A minibinder against a DapH/DapD/GlmU-related protein

The site on this DapH/DapD/GlmU-related protein, from an unclassified Mesorhizobium, is an extended run of loop and strand, with mostly nonpolar side chains in the middle and charged ones at the ends. A binder has to satisfy the backbone's hydrogen-bonding groups while also accommodating that mixed surface. All structures and binding effects described here are computed, and none has been measured.

Target sequence, possibly one domain of the protein: MSIITTGHPLDPSQRRAVTLGKPIAIERNVWIAAGATVIGGVTVGENAVVAAGSVVTRNVPPNTLVGGNPAQVIRSIGAD

Starting binder, 80 residues: SRRALIFNIDVDDLIFIFIIIKEDDKVYAQLIEYDKETGKRTVIIKKEMNKEEILKFFAKRFPEFADEVKEEVEKFFAAN

The two are predicted to dock like this:
């Protein structure tokens, strides 16, 4: 799993040595498959599955399988 | 079951990855230093810490972001 939370300011005068990226939240019972990347500011909802090699750029709803680059909803999955 | 909140702090050639994991009744914090130039990762801490210890630890190391992180951490702990 690759996690990228750092934002990059567009204004060069704001490119300071220290920046705080937007947080990533991973909810309960989430499976993130090998090689997937989640960018900053994303919440991956409860029971979600992120397919291998996916690049997650938007929130993943609960009980959802997403995949691809950028990741898109493939289908709903069971809450159990 | 397990939830996570993750922050990246970009400092020059280093990325500090701060991970808060809430699992059942236990809370863990992990701070990883990643050197972008060499690819080396160093675990600075990995231990059980409660919310107040986490906030104090973070504020000591990254005081310029303490308030913003506190807001996110409070939301994380308030969710079930």
């Amino acid at each position: 799993m690759s996690i990228i939370t750092t934002g990059h300011p567009l204004d060069p005068s704001q490119r300071r040595a220290v920046t705080l990226g937007k947080p990533i939240a991973i909810e309960r019972n989430v499976w993130i498959a090998a090689g997937a990347t989640v960018i900053g500011g994303v919440t991956v909802g409860e029971n979600a599955v992120v397919a291998a090699g996916s690049v997650v750029t938007r929130n993943v709803p609960p009980n959802t399988l997403v995949g691809g680059n950028p990741a898109q909803v493939i289908r709903s999955i069971g809450a159990d | 079951s397990r939830r996570a909140l993750i922050f990246n702090i970009d400092v020059d050639d280093l990325i500090f990855i701060f991970i808060i994991i809430k699992e059942d009744d236990k809370v863990y914090a992990q701070l990883i230093e990643y050197d972008k130039e060499t690819g080396k990762r160093t675990v600075i801490i990995k231990k059980e810490m409660n919310k107040e210890e986490i906030l104090k630890f973070f504020a000591k190391r990254f005081p310029e972001f303490a308030d913003e992180v506190k807001e996110e951490v409070e939301k994380f702990f308030a969710a079930n």

The binder lays its first strand along the site, making backbone hydrogen bonds from target Ala17 to Ile26, and its second helix covers target Val18, Thr19, Leu20 and Pro23. Each mutant below is made from the template, meaning the best design so far, and compared with it. Changes are always in the binder.

Asp10Phe alters a first-strand residue whose only contact is a backbone hydrogen bond with target Thr19. The mutant comes out ahead in the prediction and becomes the template. Phe10 keeps the bond and adds contact with target Gly21. Glycine leaves the neighboring backbone exposed, and a flat ring probably covers such a surface better than a short, charged side chain.

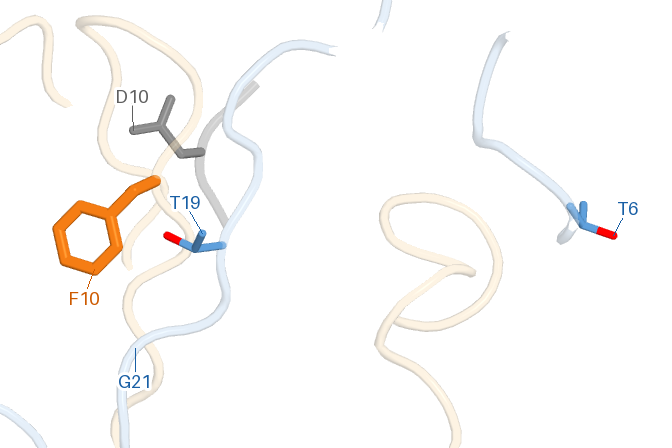
Asp10Phe near target Thr6, Thr19 and Gly21, with the old side chain in gray, the new one in orange and target residues in blue. Throughout, dashed lines are the polar contacts of just the one model drawn; the text goes by what most predictions agree on, which may be fewer bonds.

Asn8Asp puts a negative charge on a first-strand residue that pairs through its backbone with target Gly21. In the prediction it falls behind, so Asn8 stays. The backbone bond survives, but binder Phe10 loses its contact with Gly21. A carboxylate may be costly to shield from water here, and it lacks the amide's ability to donate hydrogen bonds.

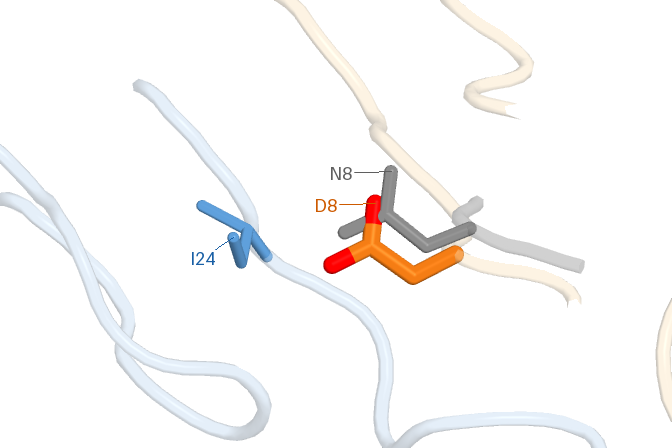
Asn8Asp with target Ile24.

Phe10Thr replaces the ring lying against target Gly21, at the position bonded to target Thr19. This mutant comes out behind in the prediction, and Phe10 is retained. Threonine preserves the backbone bond but does not reach Gly21, and a hydrogen bond from binder Ser1 to target Arg28 also disappears. Threonine suits strands well, so the advantage of phenylalanine over both smaller residues likely lies in the surface it covers.

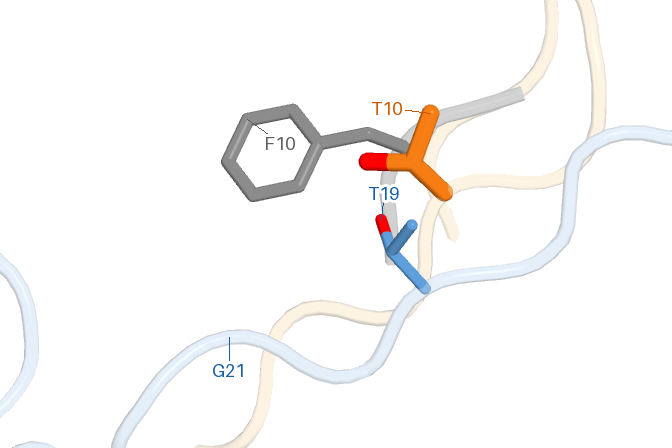
Phe10Thr with target Thr19 and Gly21.

Glu72Leu changes a second-helix residue that rests against target Pro23. The prediction puts it behind the template, and it is dropped. Leucine still contacts the proline, while the distant bond between binder Ser1 and target Arg28 is lost. A nonpolar partner for proline looks reasonable, but this position may be exposed enough to prefer a polar group.

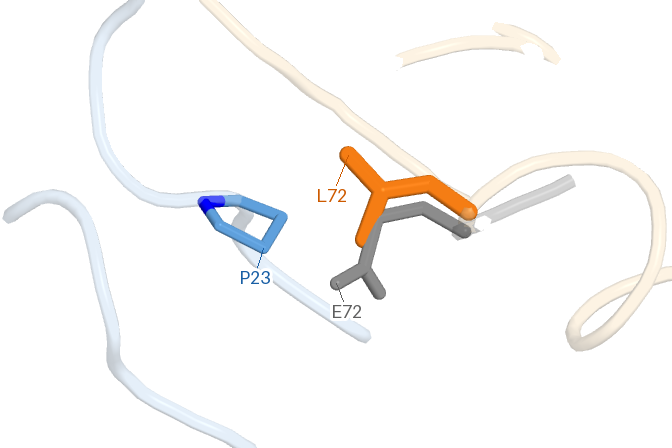
Glu72Leu with target Pro23.

Ile9Thr makes a first-strand residue smaller and more polar where it only brushes target Val18, Thr19 and Leu20. The mutant comes out far behind in the prediction and is discarded. The model no longer places the binder on the target with any confidence. Such light contacts do not explain so large a loss; perhaps the isoleucine helps hold the binding strand in shape against the rest of the binder.

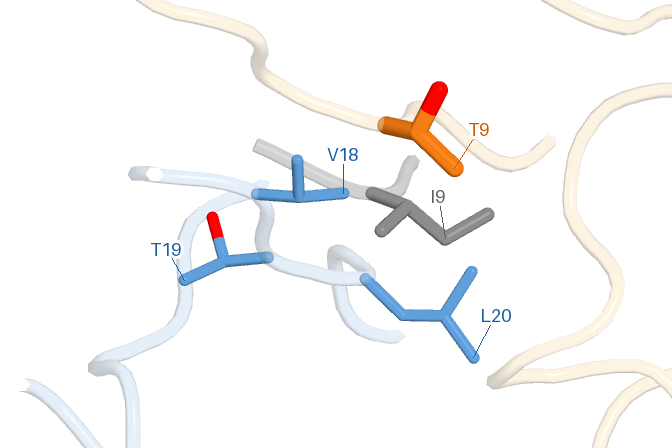
Ile9Thr with target Val18, Thr19 and Leu20.

Arg3Leu removes a side chain that lies along target Glu27 and Arg28, forming a salt bridge with the former while sitting near the like charge of the latter. The predicted result is far behind the template, which keeps Arg3. No reliable binding arrangement emerges for the mutant. The salt bridge and the arginine's long reach probably secure this end of the strand, outweighing any repulsion from target Arg28.

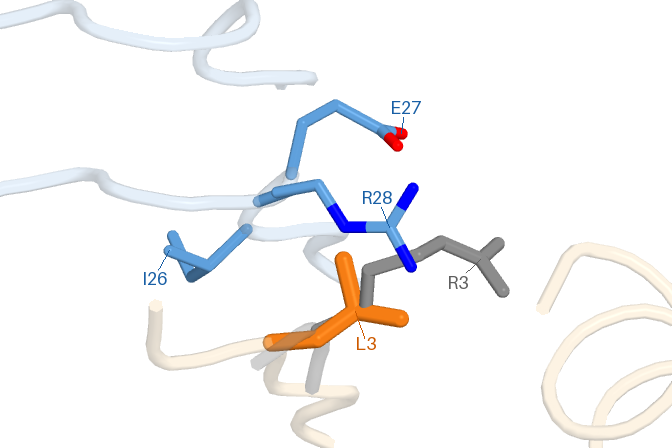
Arg3Leu with target Ile26, Glu27 and Arg28.

Glu72Ser shortens the helix side chain that meets target Pro23. It comes out about level in the prediction, and the template is unchanged. Serine only grazes the proline, while binder Leu5 gains contact with target Ala25. Neither the glutamate's charge nor its length seems essential, and the contrast with leucine fits a position that is more comfortable being polar.

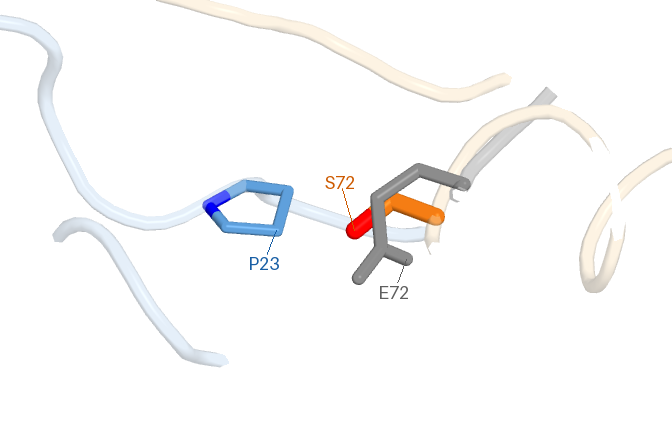
Glu72Ser with target Pro23.

Ala4Leu enlarges a first-strand residue that both touches target Ile26 and pairs with its backbone. The prediction places this mutant ahead, and it becomes the template, carrying Phe10 with it. Leu4 has the same partner and the same backbone bond. The likely gain is fuller burial of the isoleucine's hydrocarbon surface than a methyl group can provide.

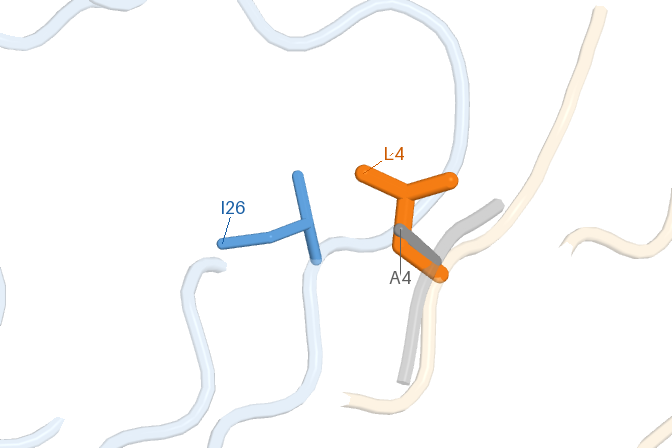
Ala4Leu with target Ile26.

Asn8Ser puts a smaller polar group at the position paired with target Gly21. It comes out behind in the prediction and is not kept. The backbone bond remains, though binder Val11 loses contact with target Arg16. Serine is neutral, so charge alone cannot account for the results here; the size and shape of the amide may matter too.

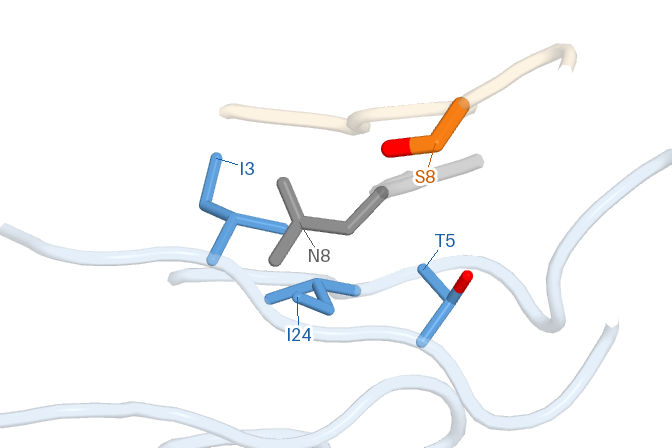
Asn8Ser with target Ile3, Thr5 and Ile24.

Ile6Arg introduces a charge where the binder lies against target Ile24 and bonds to its backbone. The mutant trails the template in the prediction, so Ile6 stays. Arginine maintains the backbone bond but gives up the side-chain contact. As at position 4, a target isoleucine appears to be best met by a nonpolar neighbor.

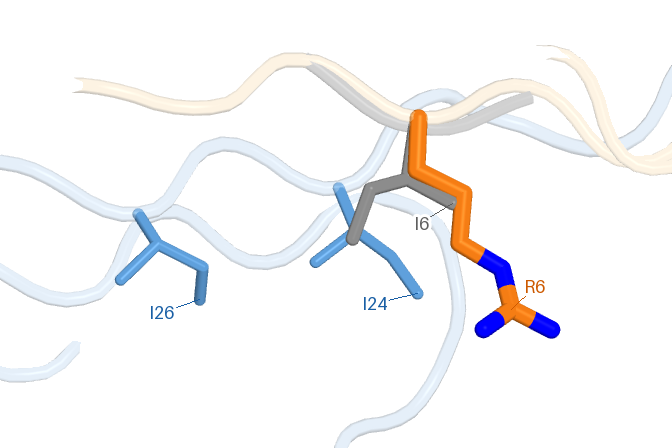
Ile6Arg with target Ile24 and Ile26.

Lys26Arg exchanges one positive residue for another in the binder's third strand, where the lysine has no lasting contact with the target. The two designs come out about even in the prediction, and the lysine remains. Arginine finds no steady partner either, which presumably explains why the change matters so little.

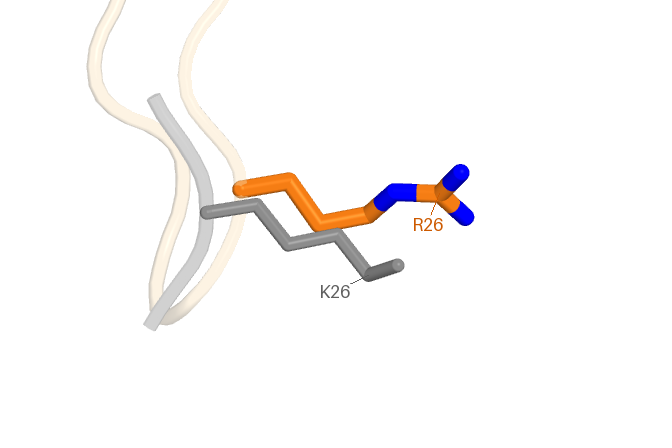
Lys26Arg, with no target residue near enough to be drawn.

Leu4Phe sets an aromatic ring in place of the leucine that covers target Ile26 and pairs with its backbone. The prediction shows no real difference, and the template keeps Leu4. Phenylalanine makes the same contacts. Going beyond alanine seems to help, but leucine may already cover most of the available surface.

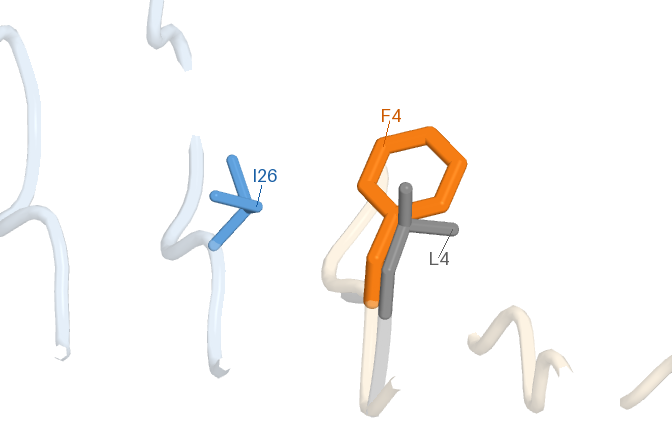
Leu4Phe with target Ile26.

Asn8Leu offers a nonpolar side chain of similar size at the position bonded to target Gly21. It comes out behind in the prediction and is set aside. The backbone bond is intact, and the contacts do not explain the loss. With aspartate, serine and leucine all trailing, the position seems to suit asparagine's particular combination of size, polarity and neutrality.

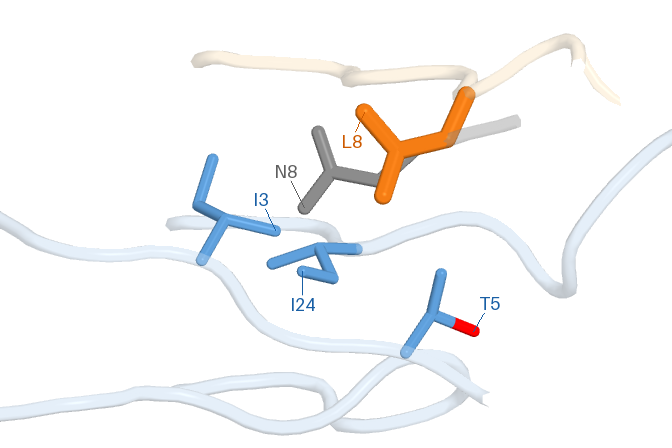
Asn8Leu with target Ile3, Thr5 and Ile24.

Phe65Tyr adds a hydroxyl to the second-helix ring that spans target Val18, Thr19 and Leu20. Mutant and template are roughly tied in the prediction, so Phe65 stays. Tyrosine keeps those contacts and forms a hydrogen bond to the backbone of target Val18, which binder Glu64 now touches as well. The new bond may only repay the cost of taking the hydroxyl out of water.

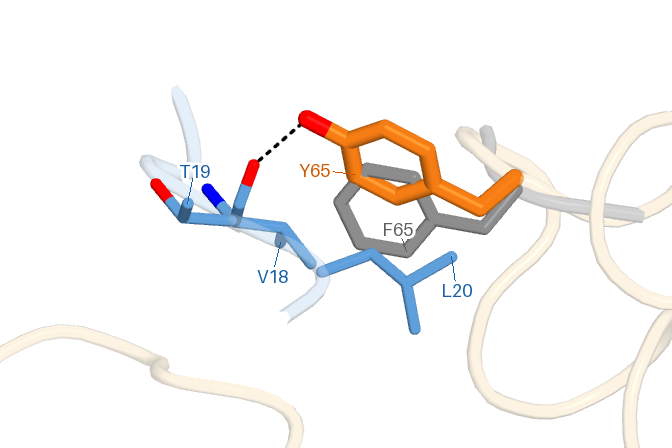
Phe65Tyr with target Val18, Thr19 and Leu20.

Leu5Tyr enlarges a first-strand residue in faint contact with target Pro23, Ile24 and Ala25. The prediction leaves it behind, and Leu5 is kept. Tyrosine sits more fully against Pro23 and Ala25, and binder Lys22 is no longer close to the like charge of target Arg28. Both look favorable, so the contacts do not account for the result; the ring may be awkward to fit within the binder.

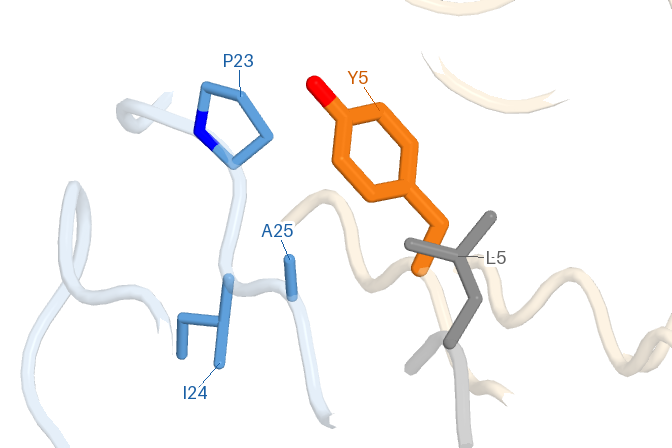
Leu5Tyr with target Pro23, Ile24 and Ala25.

Phe62Trp enlarges a ring in a binder loop that makes no consistent contact with the target. This mutant comes out ahead in the prediction and becomes the template. Tryptophan just reaches target Val18. That touch is too light to be a full explanation, and the larger ring may also steady the loop leading into the second helix.

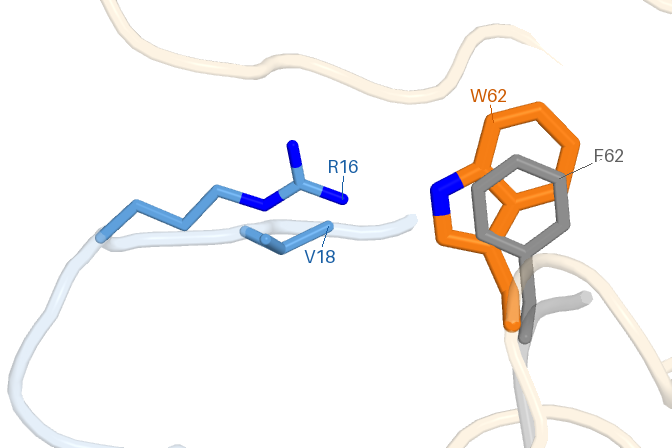
Phe62Trp with target Arg16 and Val18.

The best design overall combines Ala4Leu, Asp10Phe and Phe62Trp. It comes out far ahead of the starting binder in the prediction, with a confidently modelled interface in which Phe10 now lies against target Thr19.

Final sequence: SRRLLIFNIFVDDLIFIFIIIKEDDKVYAQLIEYDKETGKRTVIIKKEMNKEEILKFFAKRWPEFADEVKEEVEKFFAAN

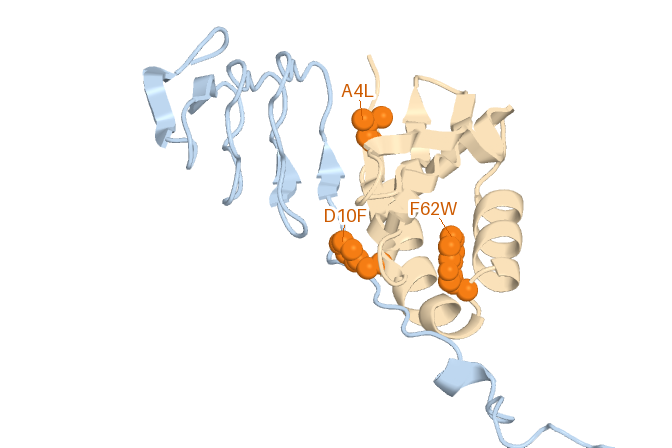
The whole final complex, with the target in pale blue, the binder in pale orange and the side chains that differ from the start as orange spheres.

On this target the predictions favor a binder strand whose positions 4, 6, 8 and 10 pair with the backbone of target Ile26, Ile24, Gly21 and Thr19. They favor leucine or phenylalanine at 4, isoleucine at 6, asparagine at 8 and a broad ring at 10. Arginine at 3, opposite target Glu27, and isoleucine at 9, beside target Leu20, appear the most sensitive to replacement. Binder Phe7 and Val11 add contact along the strand, though neither is varied here. Outside the strand, the predictions favor tryptophan at 62, accept phenylalanine or tyrosine at 65 over target Val18 to Leu20, and prefer a polar residue at 72 beside target Pro23.

They argue against leucine at 3 or 72, tyrosine at 5, arginine at 6, aspartate, serine or leucine at 8, threonine at 9, and aspartate or threonine at 10. Backbone pairing alone is not enough, and added bulk or an extra hydrogen bond improves predicted binding only where it suits the local surface.